Point mutations in a minibinder against a DUF1642 domain-containing protein

A tyrosine stood out at the site examined on the target, a DUF1642 domain-containing protein. It sat on a helix rich in acidic residues, near the target's N-terminal strand. Variants of a 79-residue minibinder were each made from, and compared with, the best design so far. All structures and binding outcomes described here were computed, and none was measured.

Target sequence: MKNIELNIGGKDFTFKVEVVRDDVHGAPWEEQDGHGPVSDWTCRDKRPGELVLNSNGTRKRFYDFSEACRIALREGWDSYPHNLFGEQSKRQQAAKAARADFENLRAWCQDEWYWVGVIVTLLDEEGNKTDISDSLWGIASNDEDCIAYKAGIIADDLASGYGVRWDETAKTKYEFF

Starting binder sequence: MRIVDGRLEIFEFGTAEELVPRLARMAEAFARLGDERMASALRDLRSRVAQKPPDKEMPVLVIKDLETGKVRFAIVADA

Computed backbone of the complex, before any changes:
């Protein structure tokens, strides 16, 4: 459970950040671009250059690693931050990026990470939730930096979206209408 | 540091003891550029971060509205 302390014009606002499981978003390769090709569930044998991504009984999903490497090279998938040191060829970088992509998708298949929603709610002076809230879904559960960043942006948008204007004749702590 | 939708955004992650000198350096840089609003906000943020346990990891976000010049910041901390 985390809070955000947002300062605007010398005033502090506190938001409650709630991270909850997202059961609407599915397989990452179906929800997002930028992944290597993933087969449907199939009983066929693995082809050369494929890796087994997932198994369920006699059926498997395959990750086409050879094609992922070609895509990674063509599109410039980098193995950040390793690329910052300039120690590897473009082909080595592409292969590492494709392997990292495969491992990330396999981790999802093995339930090692899941999708979450981030819900940000303004708290009143007593620490109770107000009606002022917003959320963003489809965020990886293990990407703590992304969760924190998105929560901060949501908090800022909530504060900005209520059009708080400093007026010399009136100041209120909770003008969010 | 990046510009998104008319806002200059600074997102930093680290322990309090790592962040304090980083924020101080950023404040000095903006002061040299004549941006006293950013410098002041970064110094205020640095002071608040310095009050946290030195090994406490936290993300911080600084946002400048490029149209109005208003600066705001957030600390994401454990409750």
């Amino acid at each position: 459970m985390k809070n955000i302390e947002l300062n605007i014009g010398g005033k502090d606002f506190t938001f409650k950040v709630e991270v909850v499981r997202d059961d609407v978003h599915g397989a990452p390769w179906e929800e997002q671009d930028g992944h290597g090709p993933v087969s449907d569930w199939t009983c066929r044998d693995k082809r050369p250059g494929e890796l087994v991504l997932n198994s369920n009984g006699t059926r498997k999903r395959f990750y086409d690693f050879s094609e992922a490497c070609r895509i990674a090279l063509r599109e410039g998938w980098d193995s950040y931050p390793h690329n910052l040191f300039g120690e590897q060829s473009k082909r080595q970088q592409a292969a590492k990026a494709a392997r990292a992509d495969f491992e990330n998708l396999r981790a999802w298949c093995q339930d090692e990470w899941y999708w979450v929603g981030v819900i940000v709610t303004l708290l009143d002076e007593e620490g109770n939730k107000t009606d002022i809230s917003d959320s963003l879904w489809g965020i990886a559960s293990n990407d703590e930096d992304c969760i924190a960043y998105k929560a901060g942006i949501i908090a800022d948008d909530l504060a900005s979206g209520y059009g708080v204007r400093w007026d010399e004749t009136a100041k209120t702590k909770y003008e969010f209408f | 540091m990046r510009i998104v939708d008319g806002r200059l955004e600074i997102f930093e992650f680290g322990t309090a003891e790592e962040l304090v000198p980083r924020l101080a350096r950023m404040a000095e840089a903006f002061a040299r550029l004549g941006d006293e609003r950013m410098a002041s906000a970064l110094r205020d943020l640095r002071s608040r971060v310095a009050q946290k346990p030195p090994d406490k990891e936290m993300p911080v976000l600084v946002i400048k509205d490029l149209e109005t010049g208003k600066v705001r910041f957030a600390i994401v901390a454990d409750a």

Against the target, L61->V in the binder's third strand made for a worse predicted binder than the starting design. Valine is shorter than leucine and branches closer to the backbone. Neither design could be placed reliably on the target, so no contact explained the difference.

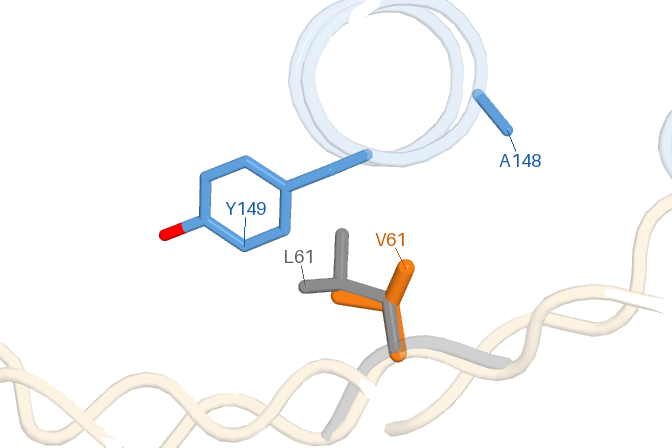
L61->V with the old binder laid onto the new pose, showing the old side chain in gray, the new one in orange and target A148 and Y149 in blue. Dashes in these pictures mark polar contacts in a single prediction; the text follows the consensus of the predictions, so the two can differ.

Per the model, E9->W in the binder's second strand probably lowered affinity. The mutation exchanged a flexible acid for a large aromatic ring, but the binding geometry was uncertain both before and after, leaving the cause open.

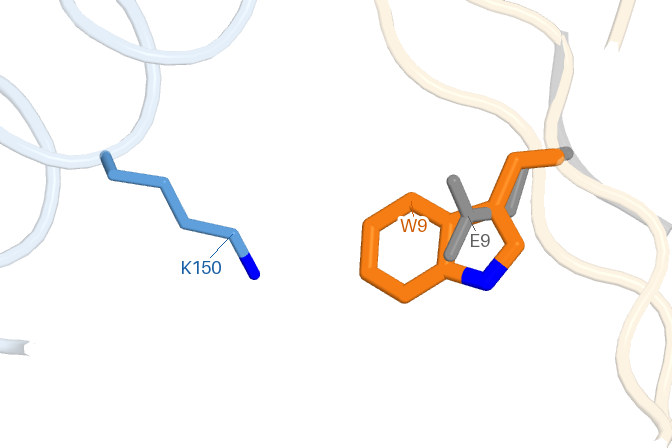
E9->W near target K150, with the old binder laid onto the new pose.

The variant with F73->D, in the binder's fourth strand, was also predicted to bind less well. A hydrophobic ring gave way to a short, charged side chain, again without a dependable pose to interpret. The starting design remained the best so far.

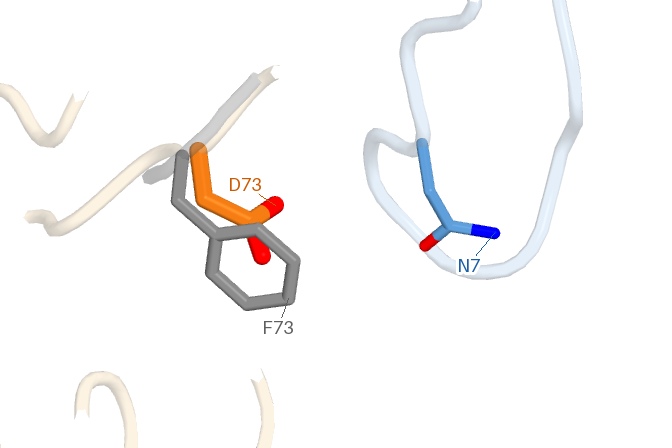
F73->D near target N7, with the old binder superimposed on the new pose.

K70->Q, also in the fourth strand, made for a better predicted binder and was carried forward. With lysine the binder had no well-defined position, whereas the glutamine rested against target W166. A neutral amide may have suited this environment better than a positive charge.

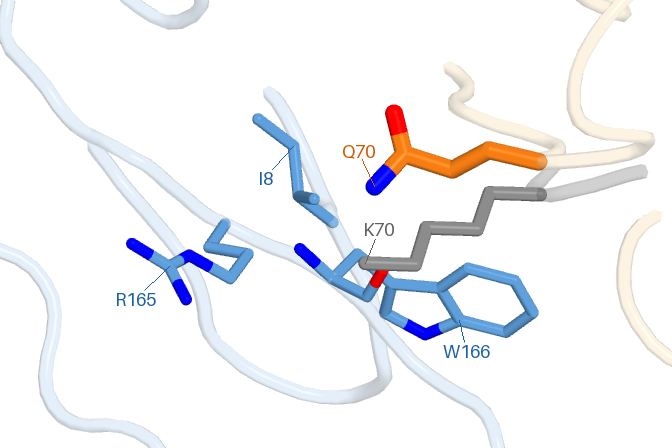
K70->Q with target I8, R165 and W166.

According to the model, I75->K in the fourth strand probably reduced affinity sharply. Binder I75 had formed a backbone hydrogen bond with the backbone of target E5, and with lysine the complex was no longer reliably defined. Since lysine offers the same backbone groups, the hydrophobic, β-branched isoleucine probably helped hold the strand in shape for pairing.

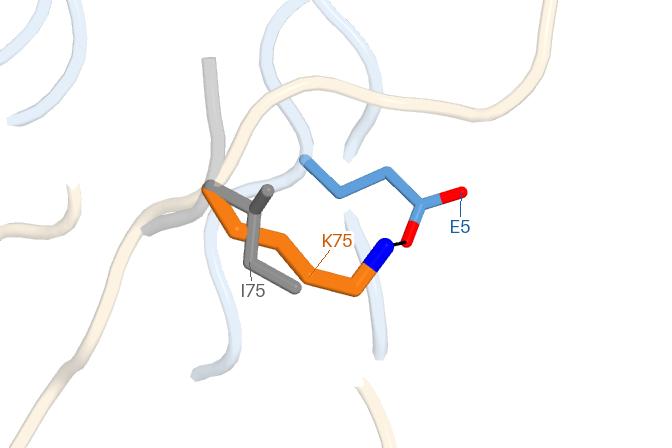
I75->K with target E5.

For the Q70->E variant, the prediction was weaker binding. The glutamine's packing against target W166 disappeared, and the glutamate only grazed target I8. The two side chains are nearly the same size, and lysine had also fared worse than glutamine, suggesting that this position preferred a neutral residue to either charge.

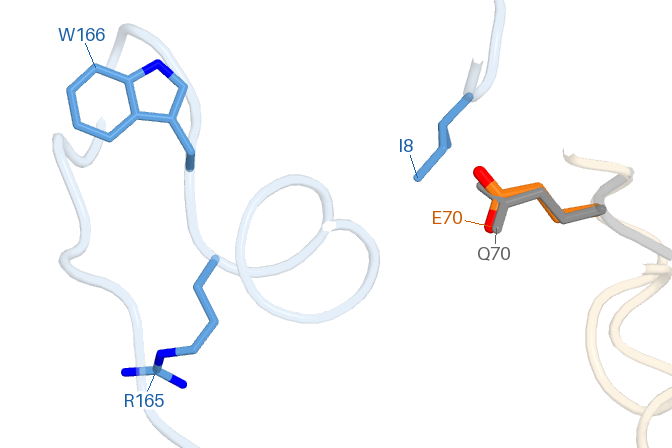
Q70->E with target I8, R165 and W166.

Against the target, F73->N made for a far worse binder in the model. Binder F73 had both packed against target N7 and joined it in a backbone-to-backbone hydrogen bond, while the asparagine variant had no trustworthy pose. The ring may have steadied the strand pairing in a way that neither asparagine nor aspartate could.

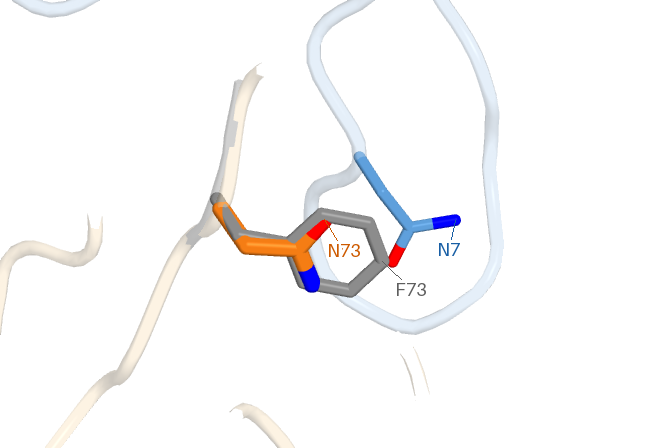
F73->N with target N7.

Per the model, F13->R in the second strand probably boosted affinity greatly. Phenylalanine had made only marginal contact with target D145. Arginine lay against D145, formed a salt bridge with it and hydrogen-bonded to the backbone of target E144. A long, positive side chain plausibly complemented this acidic end of the helix, and the mutation joined K70->Q in the best design so far.

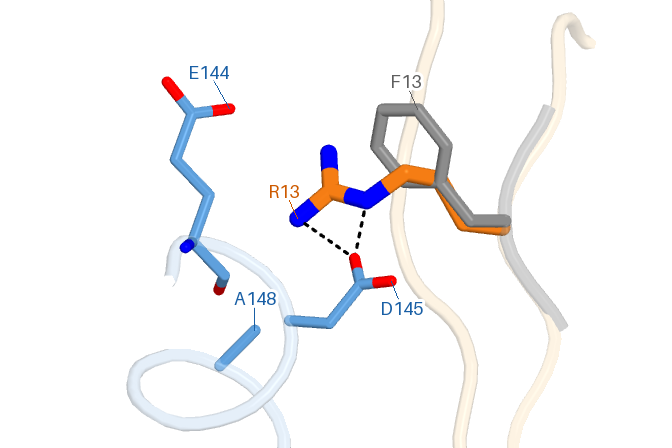
F13->R with target E144, D145 and A148.

The E9->Y variant was expected to bind more weakly. Binder E9 had packed against target Y149 and hydrogen-bonded to it; tyrosine contacted Y149 and I153 but lacked that bond. Elsewhere, binder R2 lost its hydrogen bond to Y149, and binder L61 and R72 lost their packing against target I153 and D156, respectively. Together with the tryptophan result, this suggested that a bulky ring here disturbed its neighbors.

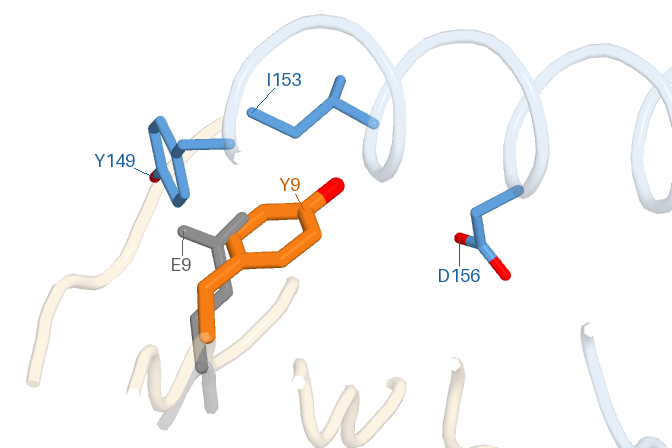
E9->Y with target Y149, I153 and D156.

F73->N, now tried in the design carrying R13, again made for a worse predicted binder. The backbone hydrogen bond to target N7 survived, but packing against N7 did not. Binder R48 traded its salt bridge with target D12 for a hydrogen bond to the E5 backbone, binder R72 lost packing against target D156, and binder V76 gained it against target I4. The penalty was smaller than before, perhaps because R13 helped keep the binder in place.

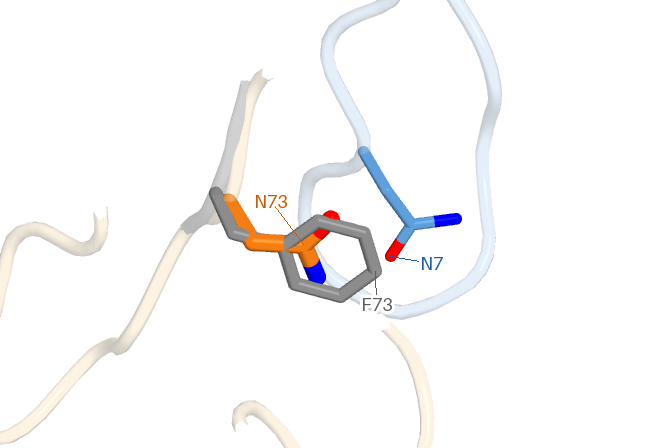
F73->N in the design carrying R13, with target N7.

The model indicated that P59->Y in the third strand probably raised affinity. Proline had contacted target A148, and tyrosine kept that contact while adding packing and a hydrogen bond to target D145. Binder V76 gained packing against target I4 and A148, although binder R2 stopped packing against target Y149, and binder R13 gave up its D145 packing and E144 backbone bond. Tyrosine's reach, or its better fit to a strand, may have outweighed those losses. The mutation was retained.

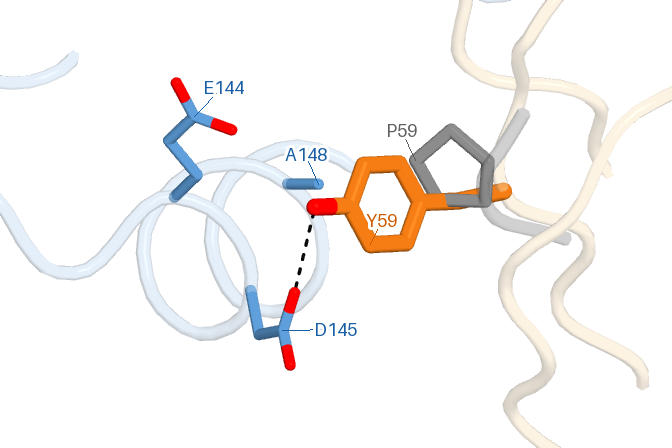
P59->Y with target E144, D145 and A148.

With R48->H in the binder's second helix, predicted binding stayed about the same. A salt bridge with target D12 became a hydrogen bond to the same residue, suggesting that a full positive charge was dispensable here. The best design so far kept arginine.

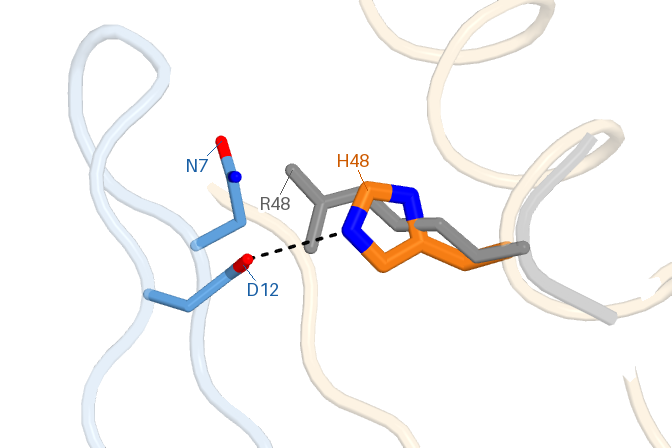
R48->H with target N7 and D12.

V76->L in the fourth strand made for an essentially unchanged binder in the model and was not adopted. Valine had packed against target K2, I4 and A148, between the strand and the helix. Leucine kept I4 and A148 and exchanged K2 for target A151, so there appeared to be room for a slightly larger aliphatic group, without evident benefit.

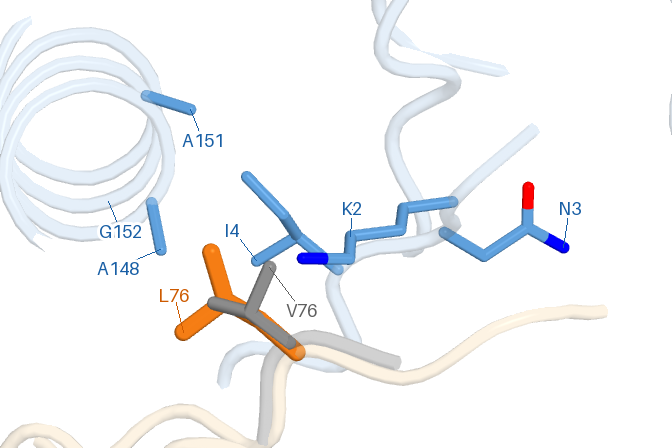
V76->L with target K2, N3, I4, A148, A151 and G152.

Per the model, E9->L probably did not alter affinity, and glutamate stayed. Leucine gave up the hydrogen bond to target Y149 but packed against both Y149 and I153, which may have compensated. Tyrosine had reached the same residues in an earlier design and fared worse, pointing to aromatic bulk as a likelier problem than the missing bond.

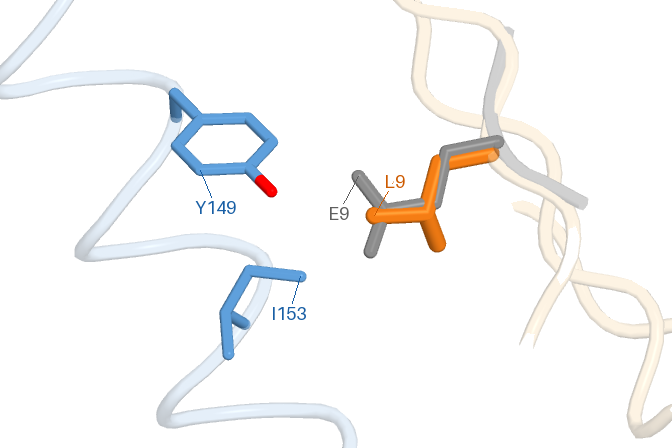
E9->L with target Y149 and I153.

For the V76->R variant, computed binding was far weaker. Arginine still contacted target K2, I4 and A148, but brought its positive charge close to that of K2. Repulsion, along with the cost of placing a charge among nonpolar side chains, was the likely cause. New packing between binder D78 and target K2 did not make up for it.

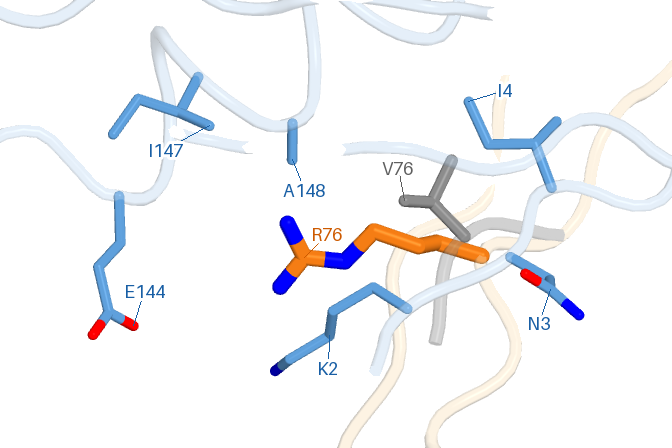
V76->R with target K2, N3, I4, E144, I147 and A148.

Against the target, A79->P at the binder's C terminus made for a binder of about the same predicted strength. Alanine had formed a backbone-to-backbone hydrogen bond with target M1, whereas proline, which has no amide hydrogen, leaned against target N3. The exchange appeared roughly even, and alanine was kept.

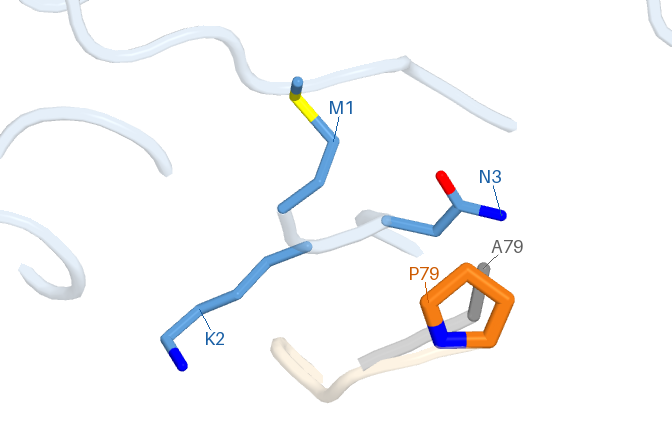
A79->P with target M1, K2 and N3.

The best design overall combined K70->Q, F13->R and P59->Y, and was predicted to bind far better than the starting design, with a confidently modelled interface.

Final binder sequence: MRIVDGRLEIFERGTAEELVPRLARMAEAFARLGDERMASALRDLRSRVAQKPPDKEMYVLVIKDLETGQVRFAIVADA

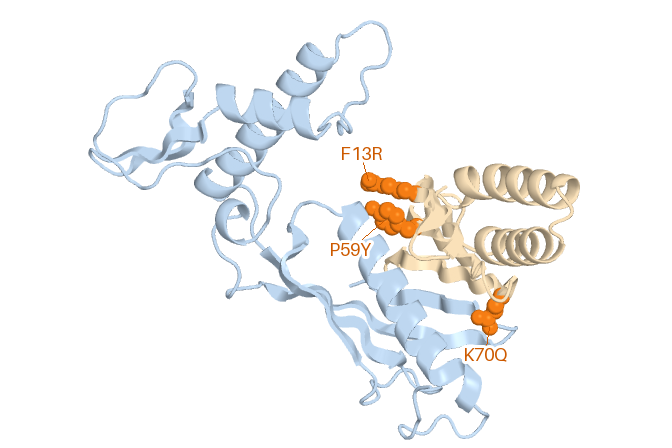
The whole final complex, with the target in pale blue, the binder in pale orange and the side chains that differ from the start as orange spheres.

The predictions favored a binder that paired with the target's N-terminal strand while covering its acidic helix. Binder F73, I75, A77 and A79 made backbone hydrogen bonds to target N7, E5, N3 and M1, respectively. Side chains still mattered along this stretch: the model preferred phenylalanine at 73, isoleucine at 75 and an aliphatic residue, valine or leucine, at 76. Neutral glutamine was favored at 70, although its contact with target W166 was not evident in the final interface.

Over the helix, the predictions favored arginine at binder position 13, which ultimately formed salt bridges with target E144 and D145, and tyrosine at 59 against D145 and A148. Binder R2, E9, F11 and L61 surrounded target Y149, with leucine an acceptable substitute at 9. Further salt bridges joined binder R7, R48, K52, R72 and D78 to target D157, D12, E5, D156 and K2, respectively; of these, only R48 was varied, and it tolerated histidine. The changes to avoid, according to the model, were large aromatics at 9, shortening to valine at 61, charge at 70, small polar residues at 73 and positive charge at 75 or 76.